A tryptophan on a helix of FliT, a flagellar protein from Gammaproteobacteria, marks a site where aromatic and aliphatic side chains mingle with charged ones. A 77-residue minibinder is modelled against it. Every structure and effect here comes from a computed prediction of the interface, and none is measured.

Target: MNYKHQQLKGVIDYSQTMLQEAESGNWENVFNIEEKRSELIKKIYSNPSTTDERANNNEQILEILVLNRQIEAMTSKARDKARDQTESINKGRQVIDAYAQNMG

Starting binder: MDKEEKELLLLLKIDSGMDSGPLFTLKVQLSKNKEEALERIDKFLEFVEDFDPDEEEVKKILKKRAKIIKEVVEKSN

The predicted pose of the binder on its target:
Amino acid sequence: MNYKHQQLKGVIDYSQTMLQEAESGNWENVFNIEEKRSELIKKIYSNPSTTDERANNNEQILEILVLNRQIEAMTSKARDKARDQTESINKGRQVIDAYAQNMG
Amino acid sequence: MDKEEKELLLLLKIDSGMDSGPLFTLKVQLSKNKEEALERIDKFLEFVEDFDPDEEEVKKILKKRAKIIKEVVEKSN
């Protein structure tokens, strides 16, 4: 039985829901779902696939990475909006600047 | 595990660190106050400590990112 396939499907479902919530601006929901997704991803990393299942699992991982790019785009827009709204308060600006520099 | 799968899983773990990246930055920015921001950062750091010992490289990356953000929040008003 392909437990990795079921686990990766769960990550895809979480990721799709995160994107839907991000598109709706429901960021607290995004944060809650992300926490659950991160726990599942940690389990998946501990349990490598068998040889017979690798091609299908790799396709699922690539799908998750694509979804992450879409979520990141929505997050970047919201981050920029939040920075502008706190322009007189330096906390958020310094956090964004530090992280962006470390991402390259 | 073959090289391609290992690379993809590593990318997934690093990309899941988007919680300590753009998404995590947003989470900190949308916090009601400094206390909530620090609580969210500490919760993430606690979660990362539960990673397996053989995941040390990913763990170090996630911890370093979160600690940089924590220092910024601690110095803020």
């Amino acid at each position: 039985m392909n437990y990795k396939h079921q686990q990766l499907k769960g990550v895809i479902d979480y990721s799709q829901t995160m994107l839907q919530e991000a598109e709706s601006g429901n960021w607290e929901n995004v944060f809650n779902i992300e926490e659950k997704r991160s726990e599942l991803i940690k389990k998946i990393y501990s349990n490598p696939s068998t040889t017979d299942e690798r091609a299908n699992n790799n396709e699922q991982i690539l799908e998750i990475l694509v979804l992450n790019r879409q979520i990141e785009a929505m997050t970047s827009k919201a981050r920029d909006k939040a920075r502008d709204q706190t322009e007189s308060i330096n906390k958020g600006r310094q956090v964004i600047d530090a992280y962006a520099q470390n991402m390259g | 595990m073959d090289k391609e799968e290992k690379e993809l899983l590593l990318l997934l773990k690093i990309d899941s660190g988007m919680d300590s990246g753009p998404l995590f930055t947003l989470k900190v920015q949308l916090s009601k106050n400094k206390e909530e921001a620090l609580e969210r950062i500490d919760k993430f750091l606690e979660f990362v400590e539960d990673f397996d010992p053989d995941e040390e490289e990913v763990k170090k990356i996630l911890k370093k990112r979160a600690k940089i953000i924590k220092e910024v929040v601690e110095k803020s008003n």

Each round makes substitutions in the baseline, the best binder so far. Substituted positions are always the binder's, and the residues they touch are the target's.

Problem: Consider M to L at position 18 and V to K at 28. M18 has no steady contact, and V28 grazes target K91. Do they raise, lower or preserve predicted binding?

Solution: They lower it sharply, leaving no reliable pose. Such sparse contacts do not explain the loss.

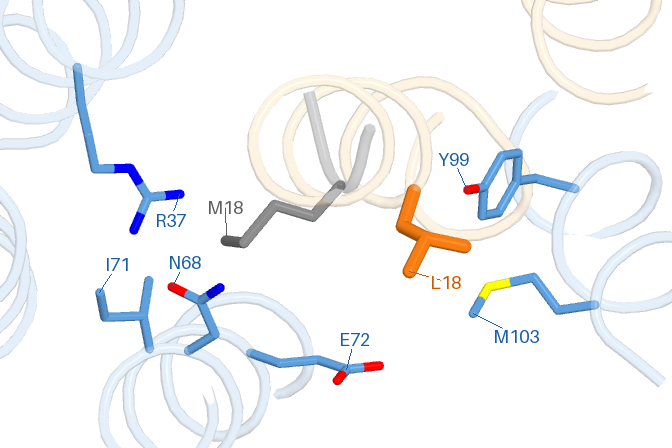
M to L at 18, overlaid on the earlier pose near target N68 and Y99, with the old side chain gray, the new orange and target residues blue. The close-ups each come from a single predicted structure, whose polar contacts are dashed; the discussion ignores those that don't recur across predictions.

Problem: Take L to Y at position 23 and L to F at 30. Both leucines touch target F31; L23 also meets E34 and T75, and L30 meets W27. Does the variant retain less predicted affinity?

Solution: Yes, it retains less, and its placement is uncertain. One or both rings may crowd this aromatic patch.

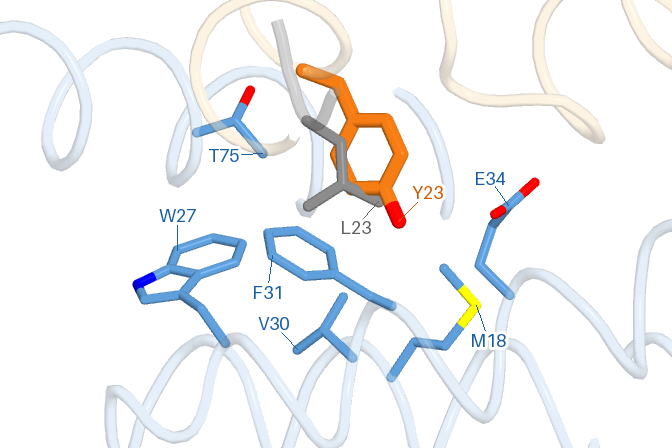
L to Y at 23, beside target F31, E34 and T75.

Problem: Take K to M at position 43 and S to V at 76. K43 forms a salt bridge with target E35; S76 has no steady partner. Would the modelled variant bind less well?

Solution: Yes, less well, with no dependable pose. Methionine cannot form that bridge, though either substitution could be responsible.

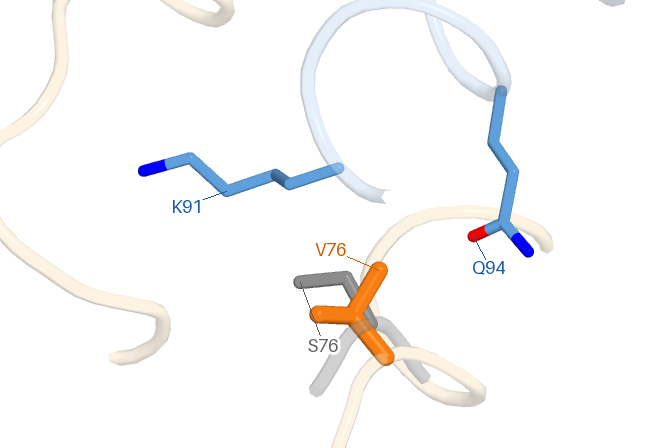
S to V at 76, near target K91 and Q94.

Problem: Binder D15 hydrogen-bonds to target N68, while D19 makes no lasting contact. Should predictions prioritize D to S at position 15 with D to N at 19?

Solution: Yes, predicted binding rises, and this becomes the baseline. S15 keeps the bond and N19 brushes target Y99. Binder S16 also bonds to N68, and binder L12 and I69 gain packing, so a closer overall fit may be the reason.

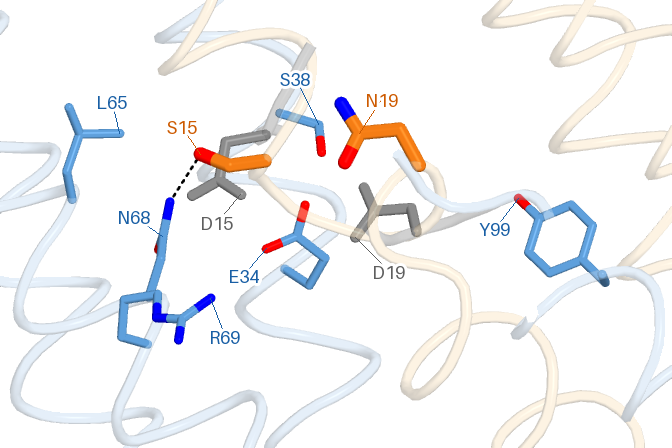
D to S at 15 and D to N at 19, near target N68 and Y99.

Problem: Binder G21 grazes target Y99, and L26 lies against W27, F31, T75, A78 and R79. Do G to I at position 21 and L to Y at 26 bring stronger predicted binding?

Solution: No, it weakens greatly. Y26 keeps the same partners, while I21 packs on Y99 and binder I69 loses it. The added bulk may fit poorly.

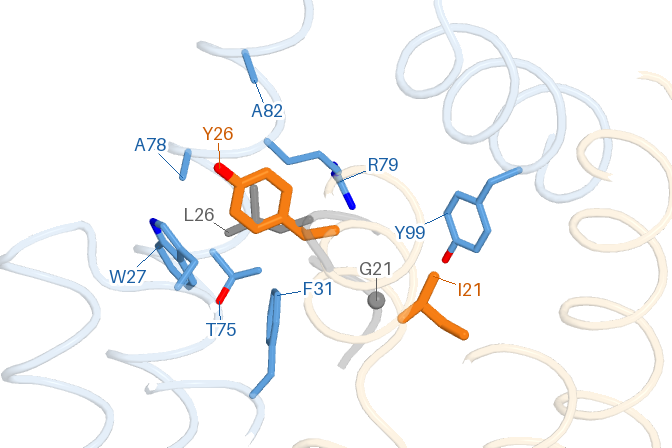
L to Y at 26 and G to I at 21, with target W27, F31 and Y99.

Problem: Binder L8 rests on target N58 and I61, and K43 pairs with E35. Would L to Y at position 8 and K to Y at 43 make modelled binding worse or better?

Solution: Much worse. The binder adopts another pose, with Y8 on target R79 and R83 and Y43 unpartnered. The original site probably accommodates one or both rings badly.

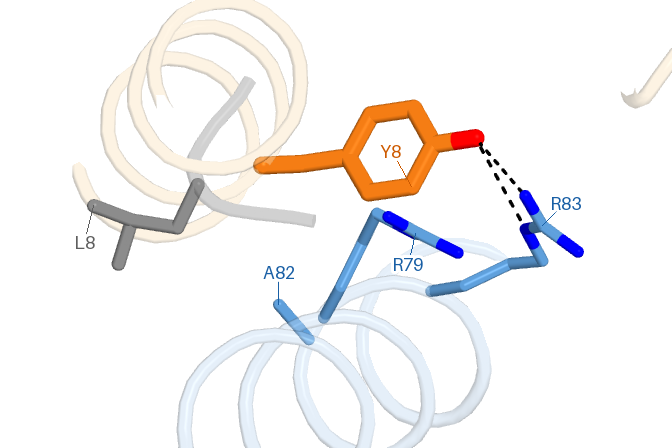
L to Y at 8, with the old binder overlaid on the new pose, near target R79 and R83.

Problem: Consider P to A at position 22 and R to Q at 65. P22 touches target E72 and T75; R65 touches Y99, N102 and M103. Is predicted binding raised, lowered or preserved?

Solution: It is raised greatly, giving a new baseline. A22 only skims T75 and R79, and Q65 has no steady contact, but binder N19 now hydrogen-bonds to target R37 and the backbone of N68. Replacing proline may relax the first helix, although neither substitution is tested alone.

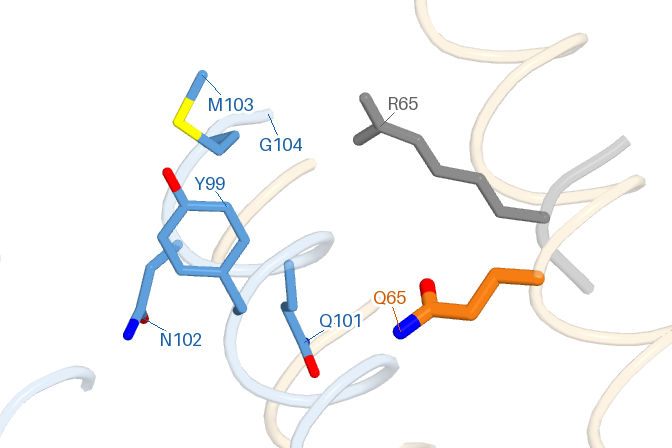
R to Q at 65, near target Y99, N102 and M103.

Problem: Binder K60 and K67 have no steady target contacts. Does K to E at positions 60 and 67 leave less predicted affinity?

Solution: No, about the same, so the baseline stays. The glutamates also lack partners, which probably explains why reversing the charges matters little.

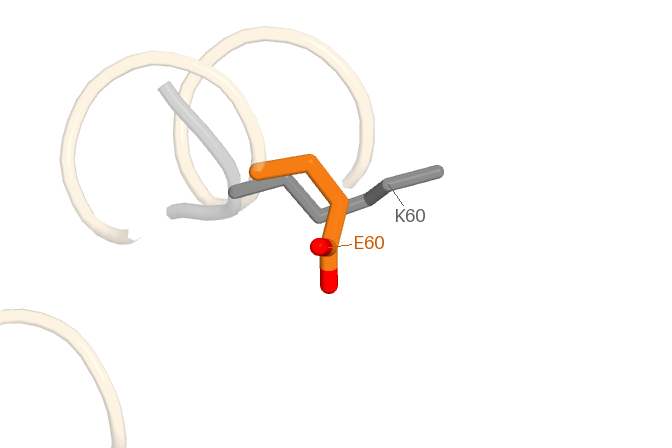
K to E at 60, with no target residue close enough to draw.

Problem: Binder K13 leans on target Y45, and L30 on W27 and F31. With K to L at position 13 and L to F at 30, would the modelled variant bind less well?

Solution: No, about as well, and it is not kept. Both retain their partners. The tolerated F30 suggests that Y23 was the trouble in the second round.

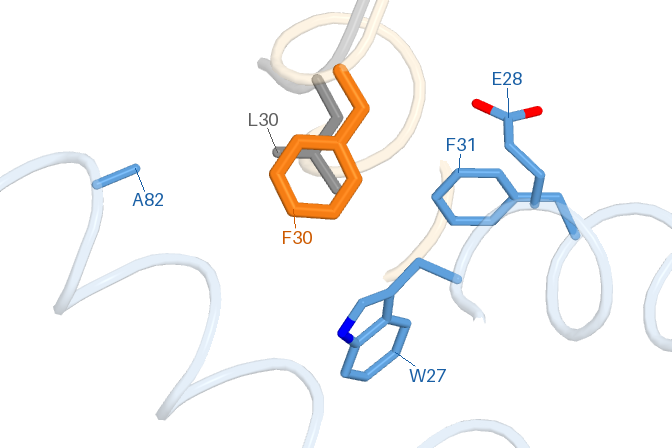
L to F at 30, beside target W27 and F31.

Problem: Binder S16 touches target I41, and L23 touches E34, I71 and T75. Should predictions prioritize S to L at position 16 with L to F at 23?

Solution: No, predicted binding falls steeply. L16 stays on I41, and F23 adds target M18, V30 and F31, but binder F47 loses S38 and K42. Larger side chains may wedge the partners apart.

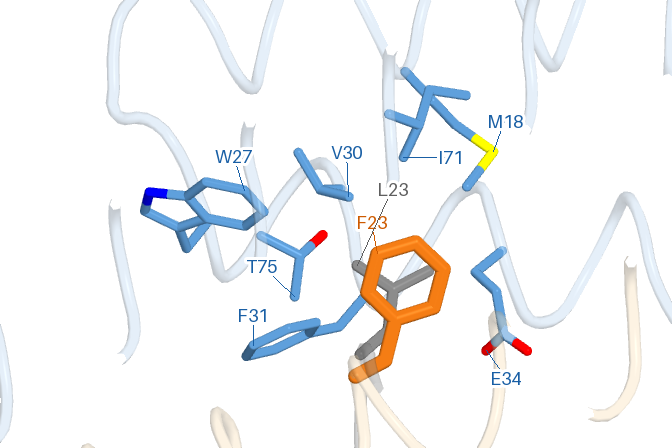
L to F at 23, among target M18, V30, F31 and I71.

Problem: Binder S15 hydrogen-bonds to target N68, and T25 grazes R79. Do S to E at position 15 and T to V at 25 strengthen predicted binding?

Solution: No, it roughly matches the baseline, which stays. E15 trades the bond for packing on target L65, and V25 settles against R79. These gains may offset the loss.

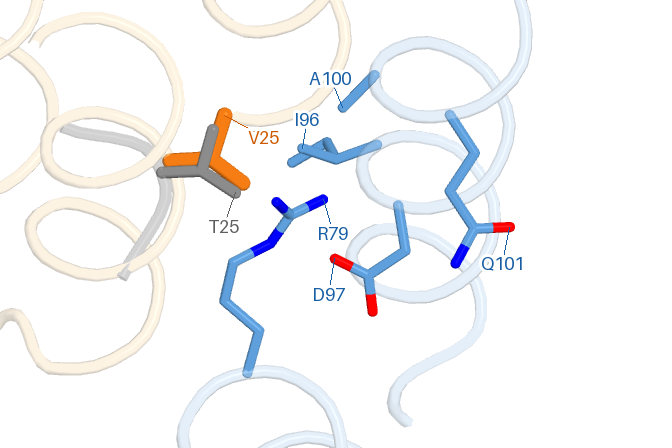
T to V at 25, near target R79 and I96.

Problem: Binder L8 contacts target N58, I61 and L62, while S20 hydrogen-bonds to E34. Would L to R at position 8 and S to P at 20 make modelled binding worse or better?

Solution: Far worse. The pose shifts, R8 moves to target Y45, P20 has no partner, and binder L9 and L12 leave I61. Arginine probably suits the leucine's greasy niche poorly, and proline may distort the helix.

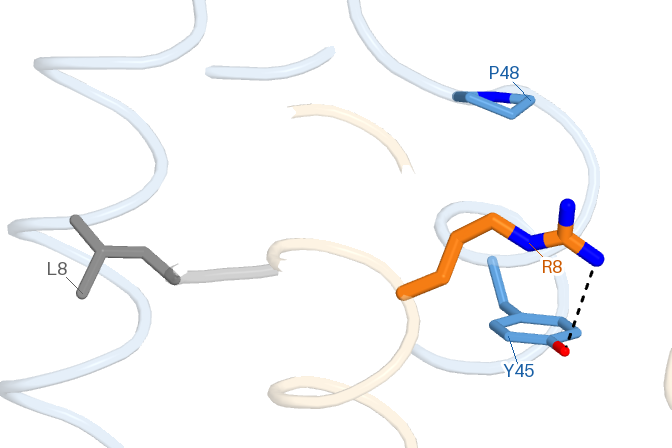
L to R at 8, with the old binder overlaid on the new pose, near target Y45 and P48.

Problem: Consider E to R at position 4 and L to F at 12. E4 brushes target N58, and L12 sits on I61 and I64. Is predicted binding raised, lowered or preserved?

Solution: It is preserved, and the baseline stands. R4 has no steady contact. F12 adds target I41 and I44 while binder L9 loses I61, perhaps an even exchange.

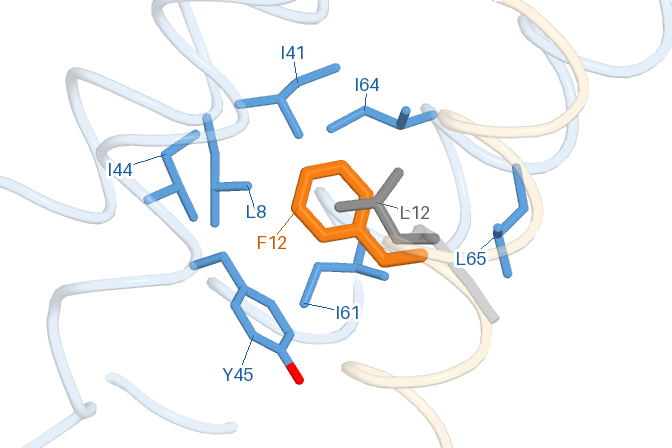
L to F at 12, among target I41, I44, I61 and I64.

Problem: Binder L9 touches target Y45 and I61, and L12 touches I61 and I64. Does L to Y at positions 9 and 12 leave less predicted affinity?

Solution: Yes, less. Both keep their partners, and Y12 adds I41 and Y45. Since phenylalanine is tolerated at 12, burying a hydroxyl or crowding two rings together may be the cost.

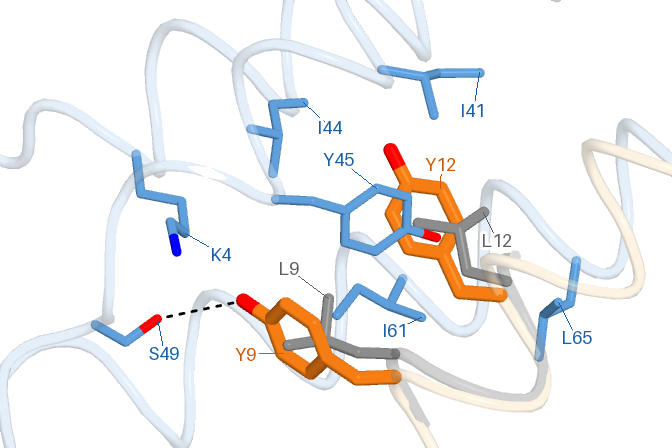
L to Y at 9 and 12, near target I41, Y45 and I61.

Problem: Binder L12 meets target I61 and I64, and L23 meets E34, I71 and T75. With L to M at position 12 and L to Y at 23, would the modelled variant bind less well?

Solution: Yes, far less well. M12 exchanges I61 for target L8, Y23 adds target M18, and binder N19 loses its bond to R37. Every variant with a ring at 23 has fared worse, suggesting limited room, though none isolates it.

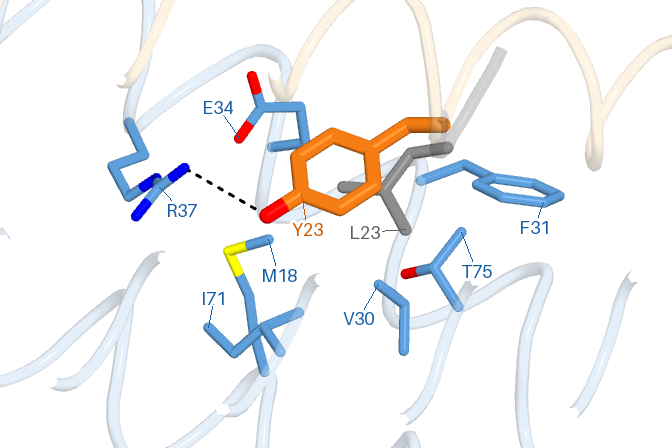
L to Y at 23, near target M18, E34 and I71.

Problem: Binder L11 packs against target L65, and K13 against Y45. Should predictions prioritize L to K at position 11 with K to L at 13?

Solution: Yes, predicted binding rises, and both are kept. K11 merely grazes L65, and L13 stays on Y45. Binder L10 joins it there and L12 gains I41 and L65, although K43 loses its salt bridge. Exchanging the polar and greasy positions may seat the helix better; L13 brought no gain when paired with F30.

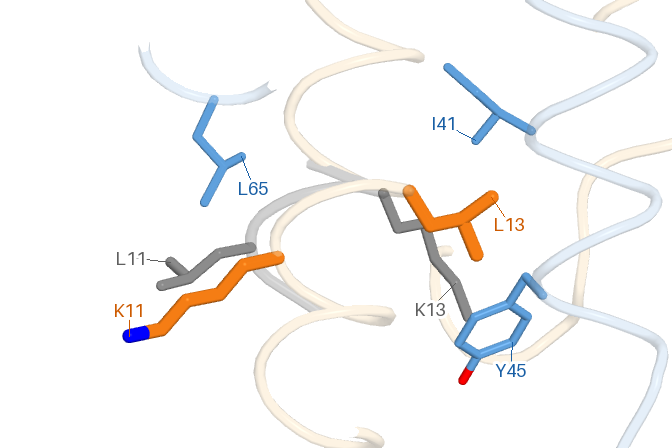
L to K at 11 and K to L at 13, with target I41, Y45 and L65.

Problem: Binder Q29 touches target A82, G92 and I96, while K60 has no steady partner. Do Q to V at position 29 and K to E at 60 strengthen predicted binding?

Solution: No, it is about level, so the baseline stays. V29 trades A82 for V95, plausibly a similar contact, and E60 remains unpartnered.

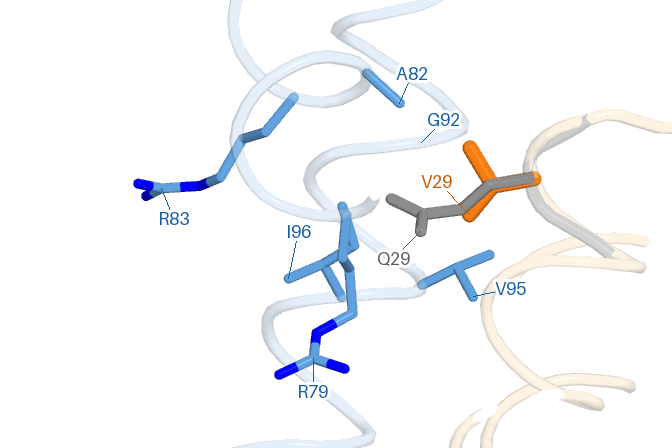
Q to V at 29, near target G92, V95 and I96.

The best design comes from the sixteenth round and carries K11, L13, S15, N19, A22 and Q65. Its modelled interface is confident, and its predicted binding far exceeds that of the start.

Final binder: MDKEEKELLLKLLISSGMNSGALFTLKVQLSKNKEEALERIDKFLEFVEDFDPDEEEVKKILKKQAKIIKEVVEKSN

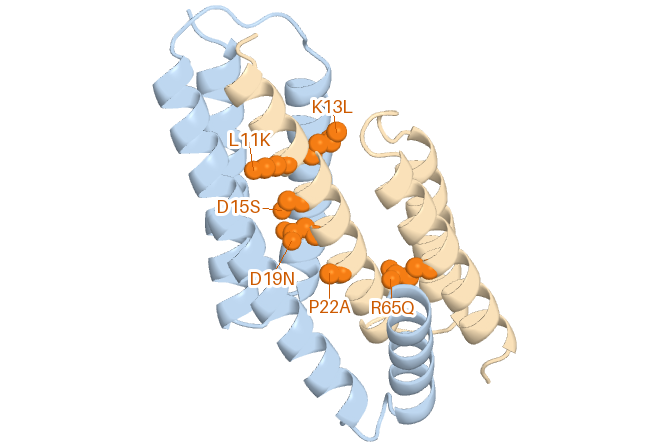
The final complex, with the target pale blue, the binder pale orange and side chains that differ from the start as orange spheres.

The predictions favor a first helix that lays leucines on two target patches. Binder positions 8, 9, 10, 12 and 13 cover the patch around target I41, Y45, I61 and I64. Binder positions 23, 26 and 30 cover the one around target W27, F31 and T75. Between them, small or neutral polar side chains do well: binder S15, N19 and S20 hydrogen-bond to target N68, R37 and E34. Alanine at 22 with glutamine at 65 gives the largest predicted gain.

Phenylalanine appears tolerable at binder positions 12 and 30, as does charge reversal at 60 and 67, but neither brings a gain. Because substitutions come in pairs, the warnings are provisional: the predictions disfavor rings at 23, tyrosine or arginine at 8, proline at 20, paired tyrosines at 9 and 12, and added bulk at 21 and 26 together.